The site on this WGR domain-containing protein from Poribacteria bacterium posed a problem of mixed chemistry. Glutamates lay close in sequence to arginines and a lysine, with hydrophobic side chains among them, so an antibody Fv had to accommodate both signs of charge and some greasy surface at once. Every structure and binding effect described here was calculated, and none was measured.

Target sequence: MYTYEEIEFRIPVREGFYNYRQKVSPAYLVIDIDIPWASIVVHRKPGKPDDRWYVSEFSTGGSINIPKSTSRDEAVQHAVAKIRQLGREGYQKGLL

Starting Fv: VH: EVQLVQSGAEVKKPGASVKVSCKASGYRFTRYFIYWVRQAPGQGLEWIGEIIVRNGNTNFNEKFKSRATLTVDTSTSTAYLELSSLRSEDTAVYYCARSPGMAYWGQGTLVTVSS VL: DIQMTQSPSSLSASVGDRVTITCKASQNIGNDLAWFQQKPGKAPKGLIRSASTLQSGVPSRFSGSGSGTDFTLTISSLQPEDFATYYCQQSDDDPWTFGQGTKVEIK

Antibody residues are marked HC (heavy chain) or LC (light chain) and numbered sequentially along each chain, not by an antibody convention. Residues without a chain label belong to the target.

## HC Arg31Tyr

With HC Arg31Tyr, in CDR-H1, predicted affinity fell sharply relative to the starting design. The arginine had formed a salt bridge with Glu5 and rested against Leu29, both on target strands. Tyrosine could offer hydrophobic surface but no positive charge, and the mutant could not be placed reliably on the target.

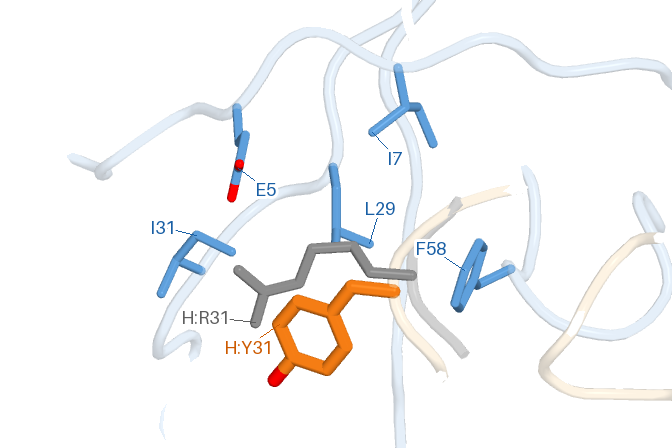
HC Arg31Tyr near Glu5 and Leu29, with the old side chain in gray, the new one in orange and target residues in blue. The close-ups each come from a single predicted structure, whose polar contacts are dashed; only those that persist from model to model count as bonds in the text.

## HC Arg54Pro

The CDR-H2 replacement HC Arg54Pro scored far below the starting design. Arginine had lain against Phe9 and Phe58 and hydrogen-bonded to the Phe58 backbone, whereas the mutant had no dependable binding geometry. Proline restricts the backbone and lacks an amide hydrogen, so it may have distorted the loop.

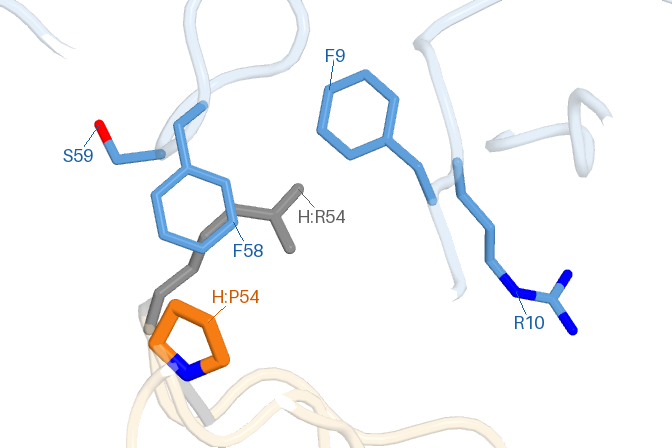
HC Arg54Pro beside Phe9, Phe58 and Ser59.

## HC Tyr35Val

The calculation strongly disfavored HC Tyr35Val. This CDR-H1 tyrosine had made a hydrogen bond to Glu8, in a target loop. Valine is much shorter and has no hydroxyl, so it presumably left the carboxylate short of a partner. No trustworthy complex emerged.

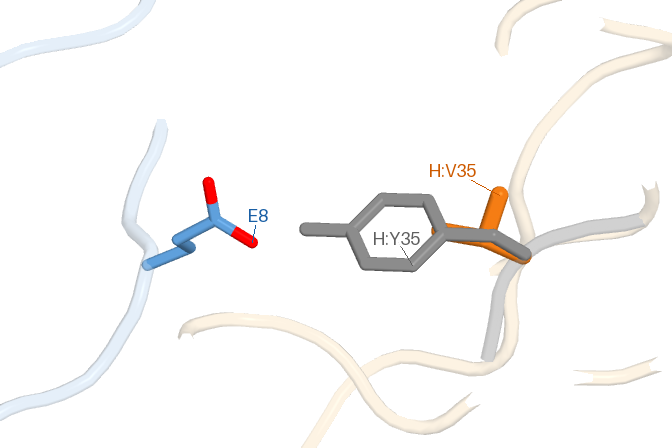
HC Tyr35Val and Glu8, with the mutant laid onto the earlier pose.

## HC Pro100Tyr

In CDR-H3, HC Pro100Tyr was greatly inferior by the score. Proline had sat against Glu8, but the mutant's placement was uncertain. A large aromatic ring may have crowded the glutamate, or the loop may have needed proline's rigidity.

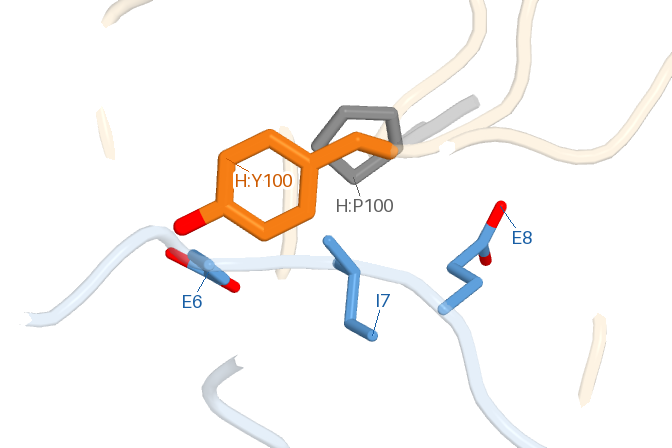
HC Pro100Tyr near Glu6, Ile7 and Glu8, with the mutant laid onto the earlier pose.

## LC Trp96Met

LC Trp96Met, in CDR-L3, scored about level with the starting design and was not kept. Tryptophan had only grazed Glu8, Arg10 and Lys23, and methionine just brushed Lys23. Elsewhere HC Ile52 gained contact with Arg10, while Lys23 lost its salt bridge to LC Asp32 and a hydrogen bond to LC Ser91. The indole seemed dispensable here.

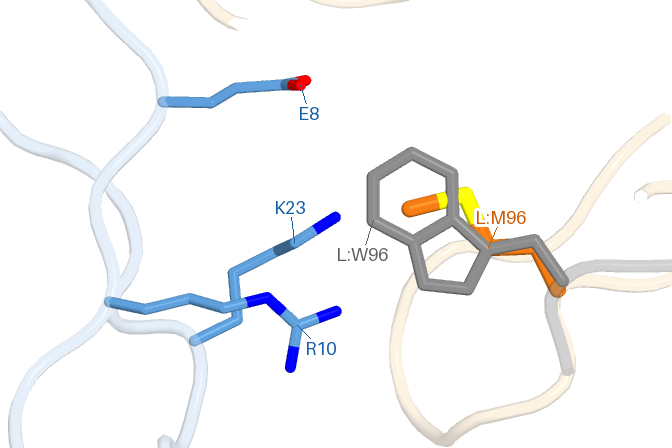
LC Trp96Met among Glu8, Arg10 and Lys23.

## HC Arg31Gly

Predicted affinity fell steeply with HC Arg31Gly. Glycine left no side chain to pair with Glu5 or cover Leu29, and no reliable pose was found. Since a large neutral ring had fared poorly too, the position probably needed arginine's combination of reach and charge.

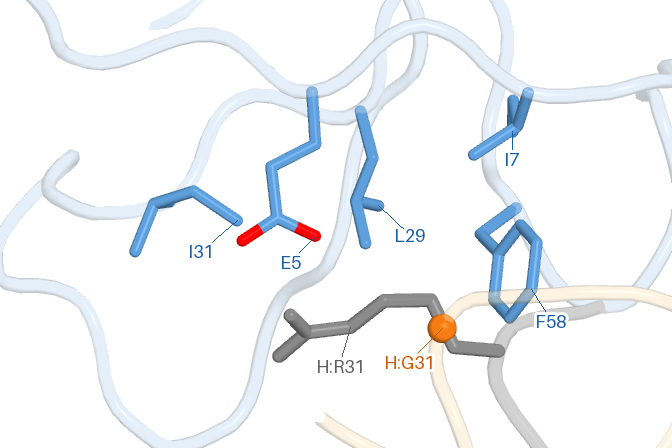
HC Arg31Gly near Glu5, Ile7 and Leu29.

## LC Arg49Ser

The LC Arg49Ser mutant scored far below the starting design. Although a framework residue, this arginine had formed a salt bridge with Glu6 on a target strand. Serine is short and neutral, and the missing ion pair plausibly explained why the mutant had no convincing docked position.

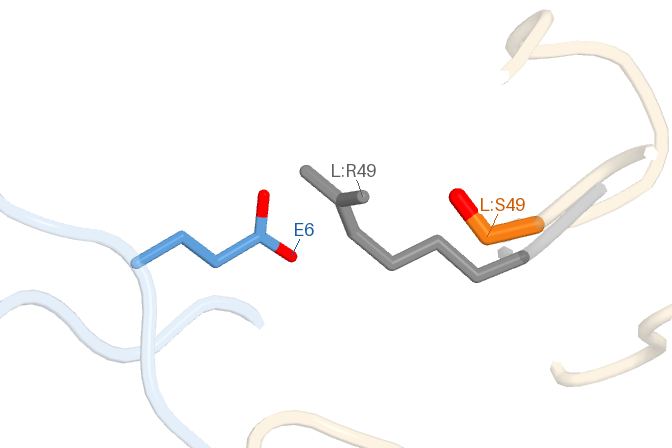
LC Arg49Ser and Glu6, with the mutant laid onto the earlier pose.

## HC Gly101Val

HC Gly101Val, in CDR-H3, was heavily disfavored by the calculation. Glycine had hydrogen-bonded to Glu8 through its backbone, and the mutant gave no credible complex. Valine retains those backbone atoms, but its branched side chain may have blocked the close approach or forced another loop conformation.

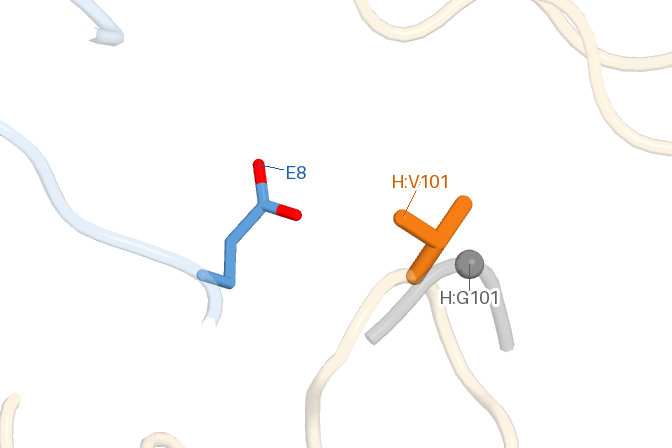
HC Gly101Val next to Glu8.

## HC Ser99Gly

Predicted affinity rose with HC Ser99Gly, also in CDR-H3, and this mutant became the best design so far. Serine had pressed against Glu8, which glycine touched only lightly. HC Pro100 also lost its contact with Glu8, while HC Tyr32 gained packing against Glu5. These contacts did not clearly explain the gain, though removing the side chain may have relieved crowding around Glu8.

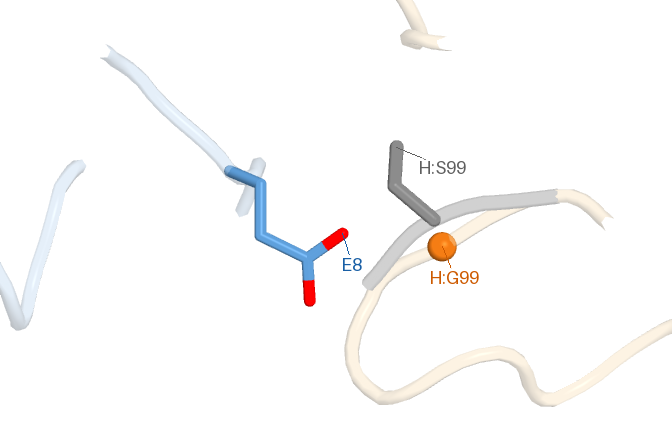
HC Ser99Gly next to Glu8.

## LC Asp32Gln

Added to that design, LC Asp32Gln in CDR-L1 was superior by the score and was carried forward. Aspartate had formed a salt bridge with Lys23, whereas glutamine hydrogen-bonded to both Lys23 and Ser25. The longer, neutral amide can donate as well as accept hydrogen bonds, and reaching the serine apparently outweighed giving up the charge.

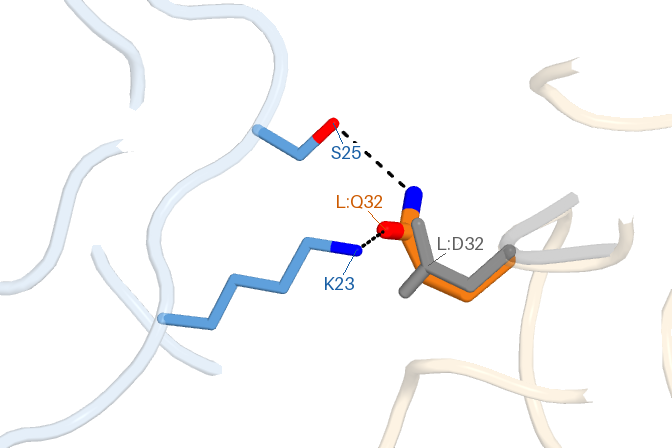
LC Asp32Gln with Lys23 and Ser25.

## HC Gly99Leu

HC Gly99Leu scored far below the best design so far, which now held HC Gly99 and LC Gln32. Where glycine had skimmed Glu8, leucine put hydrophobic bulk, and the binding mode became uncertain. This fitted the idea of a cramped space beside the carboxylate.

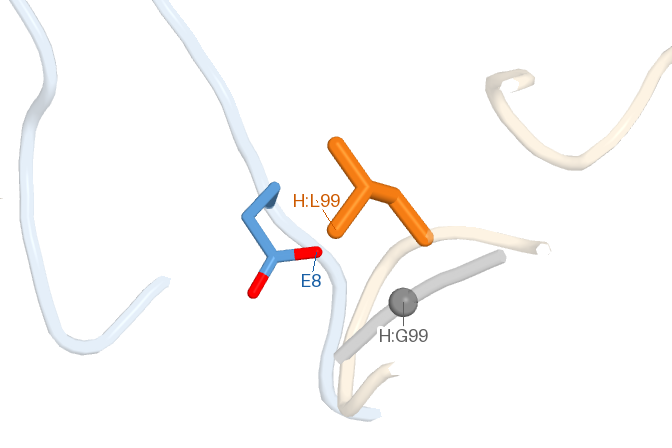
HC Gly99Leu and Glu8, with the mutant laid onto the earlier pose.

## HC Asn55Lys

The calculation disfavored HC Asn55Lys, in CDR-H2. Asparagine had hydrogen-bonded to the backbone of Ser59, which lysine scarcely contacted. The backbone hydrogen bond from HC Thr58 to Arg21 also disappeared. A short amide seemed better matched to this target loop than a long, flexible cation.

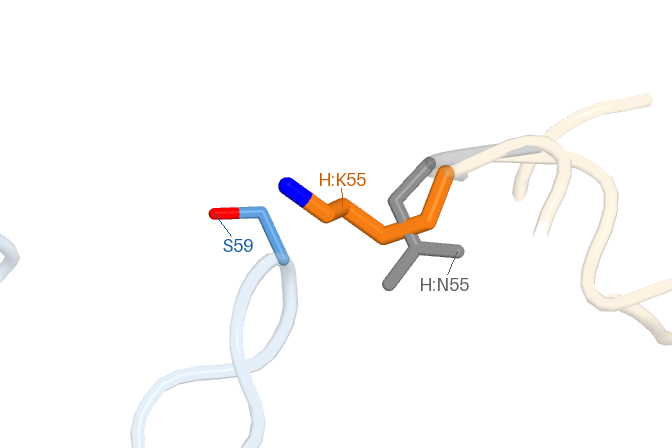
HC Asn55Lys beside Ser59.

## HC Gly99Asn

With HC Gly99Asn, predicted affinity fell a long way. Glycine's light contact with Glu8 gave way to a complex that could not be modelled with confidence. Polar asparagine and nonpolar leucine had both fared badly, and glycine had outscored serine, so size probably mattered more than polarity.

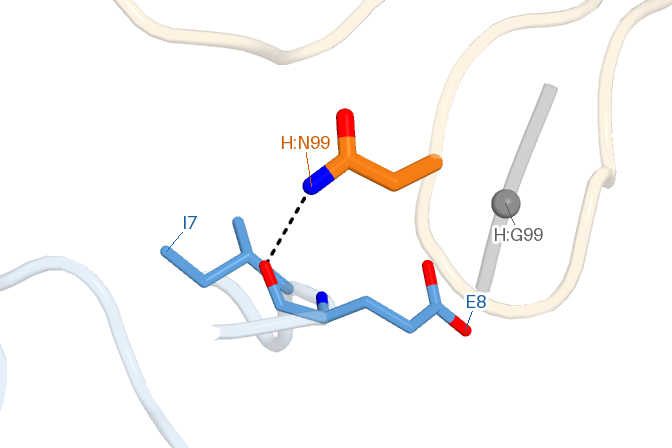
HC Gly99Asn near Ile7 and Glu8.

## HC Glu50Trp

By the score, HC Glu50Trp in CDR-H2 was far inferior to the best design so far. Glutamate had formed a salt bridge with Arg10. The mutant adopted a different pose, with tryptophan against Val13 and Gln22. Exchanging the counter-charge for a bulky ring likely made the original arrangement untenable.

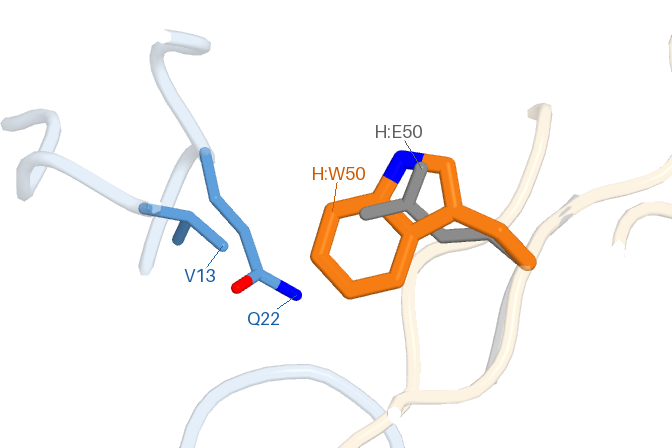
HC Glu50Trp with Val13 and Gln22, the old binder laid onto the new pose.

## HC Arg54Val

HC Arg54Val scored above the best design so far and took its place. Arginine had contacted Phe9, Phe58 and Ser59 and hydrogen-bonded to the Phe58 backbone, while valine kept only the packing against Phe58 and Ser59. A compact hydrophobe may have suited this aromatic patch by avoiding the cost of desolvating a charge. Because valine managed without the hydrogen bond, the earlier proline result more likely reflected backbone constraints.

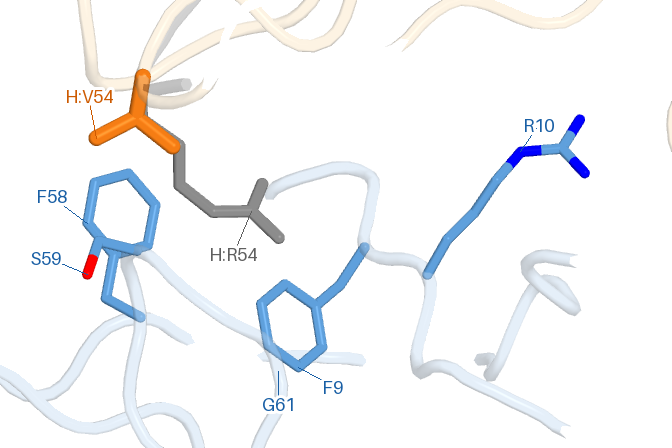
HC Arg54Val near Phe9, Phe58 and Ser59.

## HC Ile52Phe

Predicted affinity was essentially unchanged by HC Ile52Phe, in CDR-H2, and isoleucine was retained. It had rested against Arg10, whereas phenylalanine met Phe9 and Phe58. Meanwhile HC Phe33 lost contact with Phe9, and LC Trp96 with Lys23. The new aromatic packing appeared to trade one set of contacts for another.

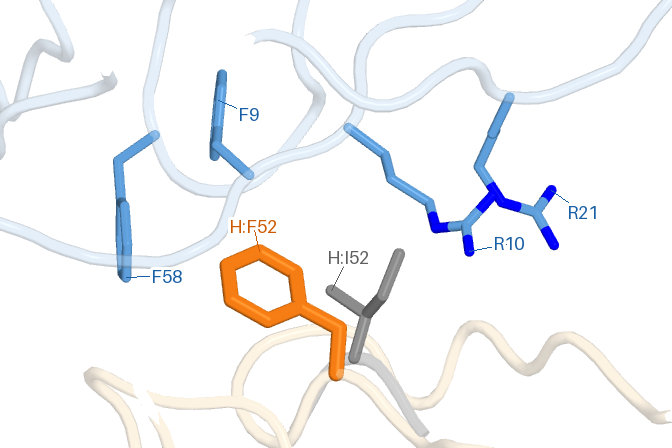
HC Ile52Phe among Phe9, Arg10 and Phe58.

## What the target wanted

The best design overall combined HC Ser99Gly, LC Asp32Gln and HC Arg54Val. It scored far above the starting design, and its interface was predicted with confidence.

Final Fv: VH: EVQLVQSGAEVKKPGASVKVSCKASGYRFTRYFIYWVRQAPGQGLEWIGEIIVVNGNTNFNEKFKSRATLTVDTSTSTAYLELSSLRSEDTAVYYCARGPGMAYWGQGTLVTVSS VL: DIQMTQSPSSLSASVGDRVTITCKASQNIGNQLAWFQQKPGKAPKGLIRSASTLQSGVPSRFSGSGSGTDFTLTISSLQPEDFATYYCQQSDDDPWTFGQGTKVEIK

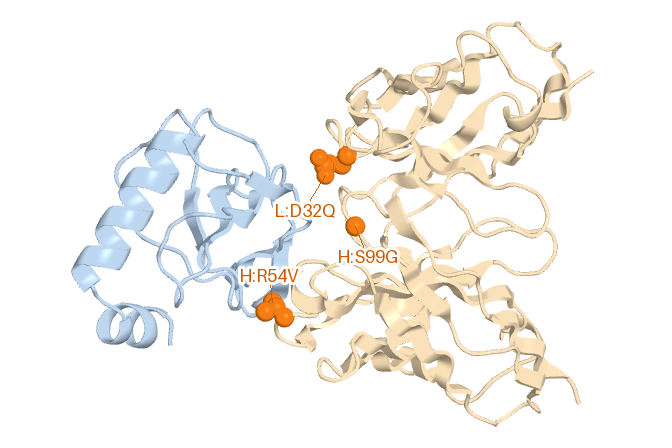
The whole final complex, with the target in pale blue, the binder in pale orange and side chains that differ from the start as orange spheres.

The predictions favored keeping the counter-charges: HC Arg31 for Glu5, LC Arg49 for Glu6 and HC Glu50 for Arg10, which also paired with the untested LC Asp94. Lys23 differed, since a neutral glutamine at LC 32 that also reached Ser25 was preferred to aspartate.

Around Glu8, they favored hydrogen bonds from HC Tyr35 and the HC Gly101 backbone, presented by a compact CDR-H3 with glycine at HC 99 and proline at HC 100. The Phe58 and Ser59 loop was best met by a small hydrophobe at HC 54 and a short amide at HC 55. HC 52 and LC 96 each tolerated another hydrophobic residue without gain.

The changes to avoid, by these calculations, were added bulk at HC 99 to 101, loss of the HC Tyr35 side chain, proline at HC 54, lysine at HC 55, and removal of the charges facing Glu5, Glu6 and Arg10.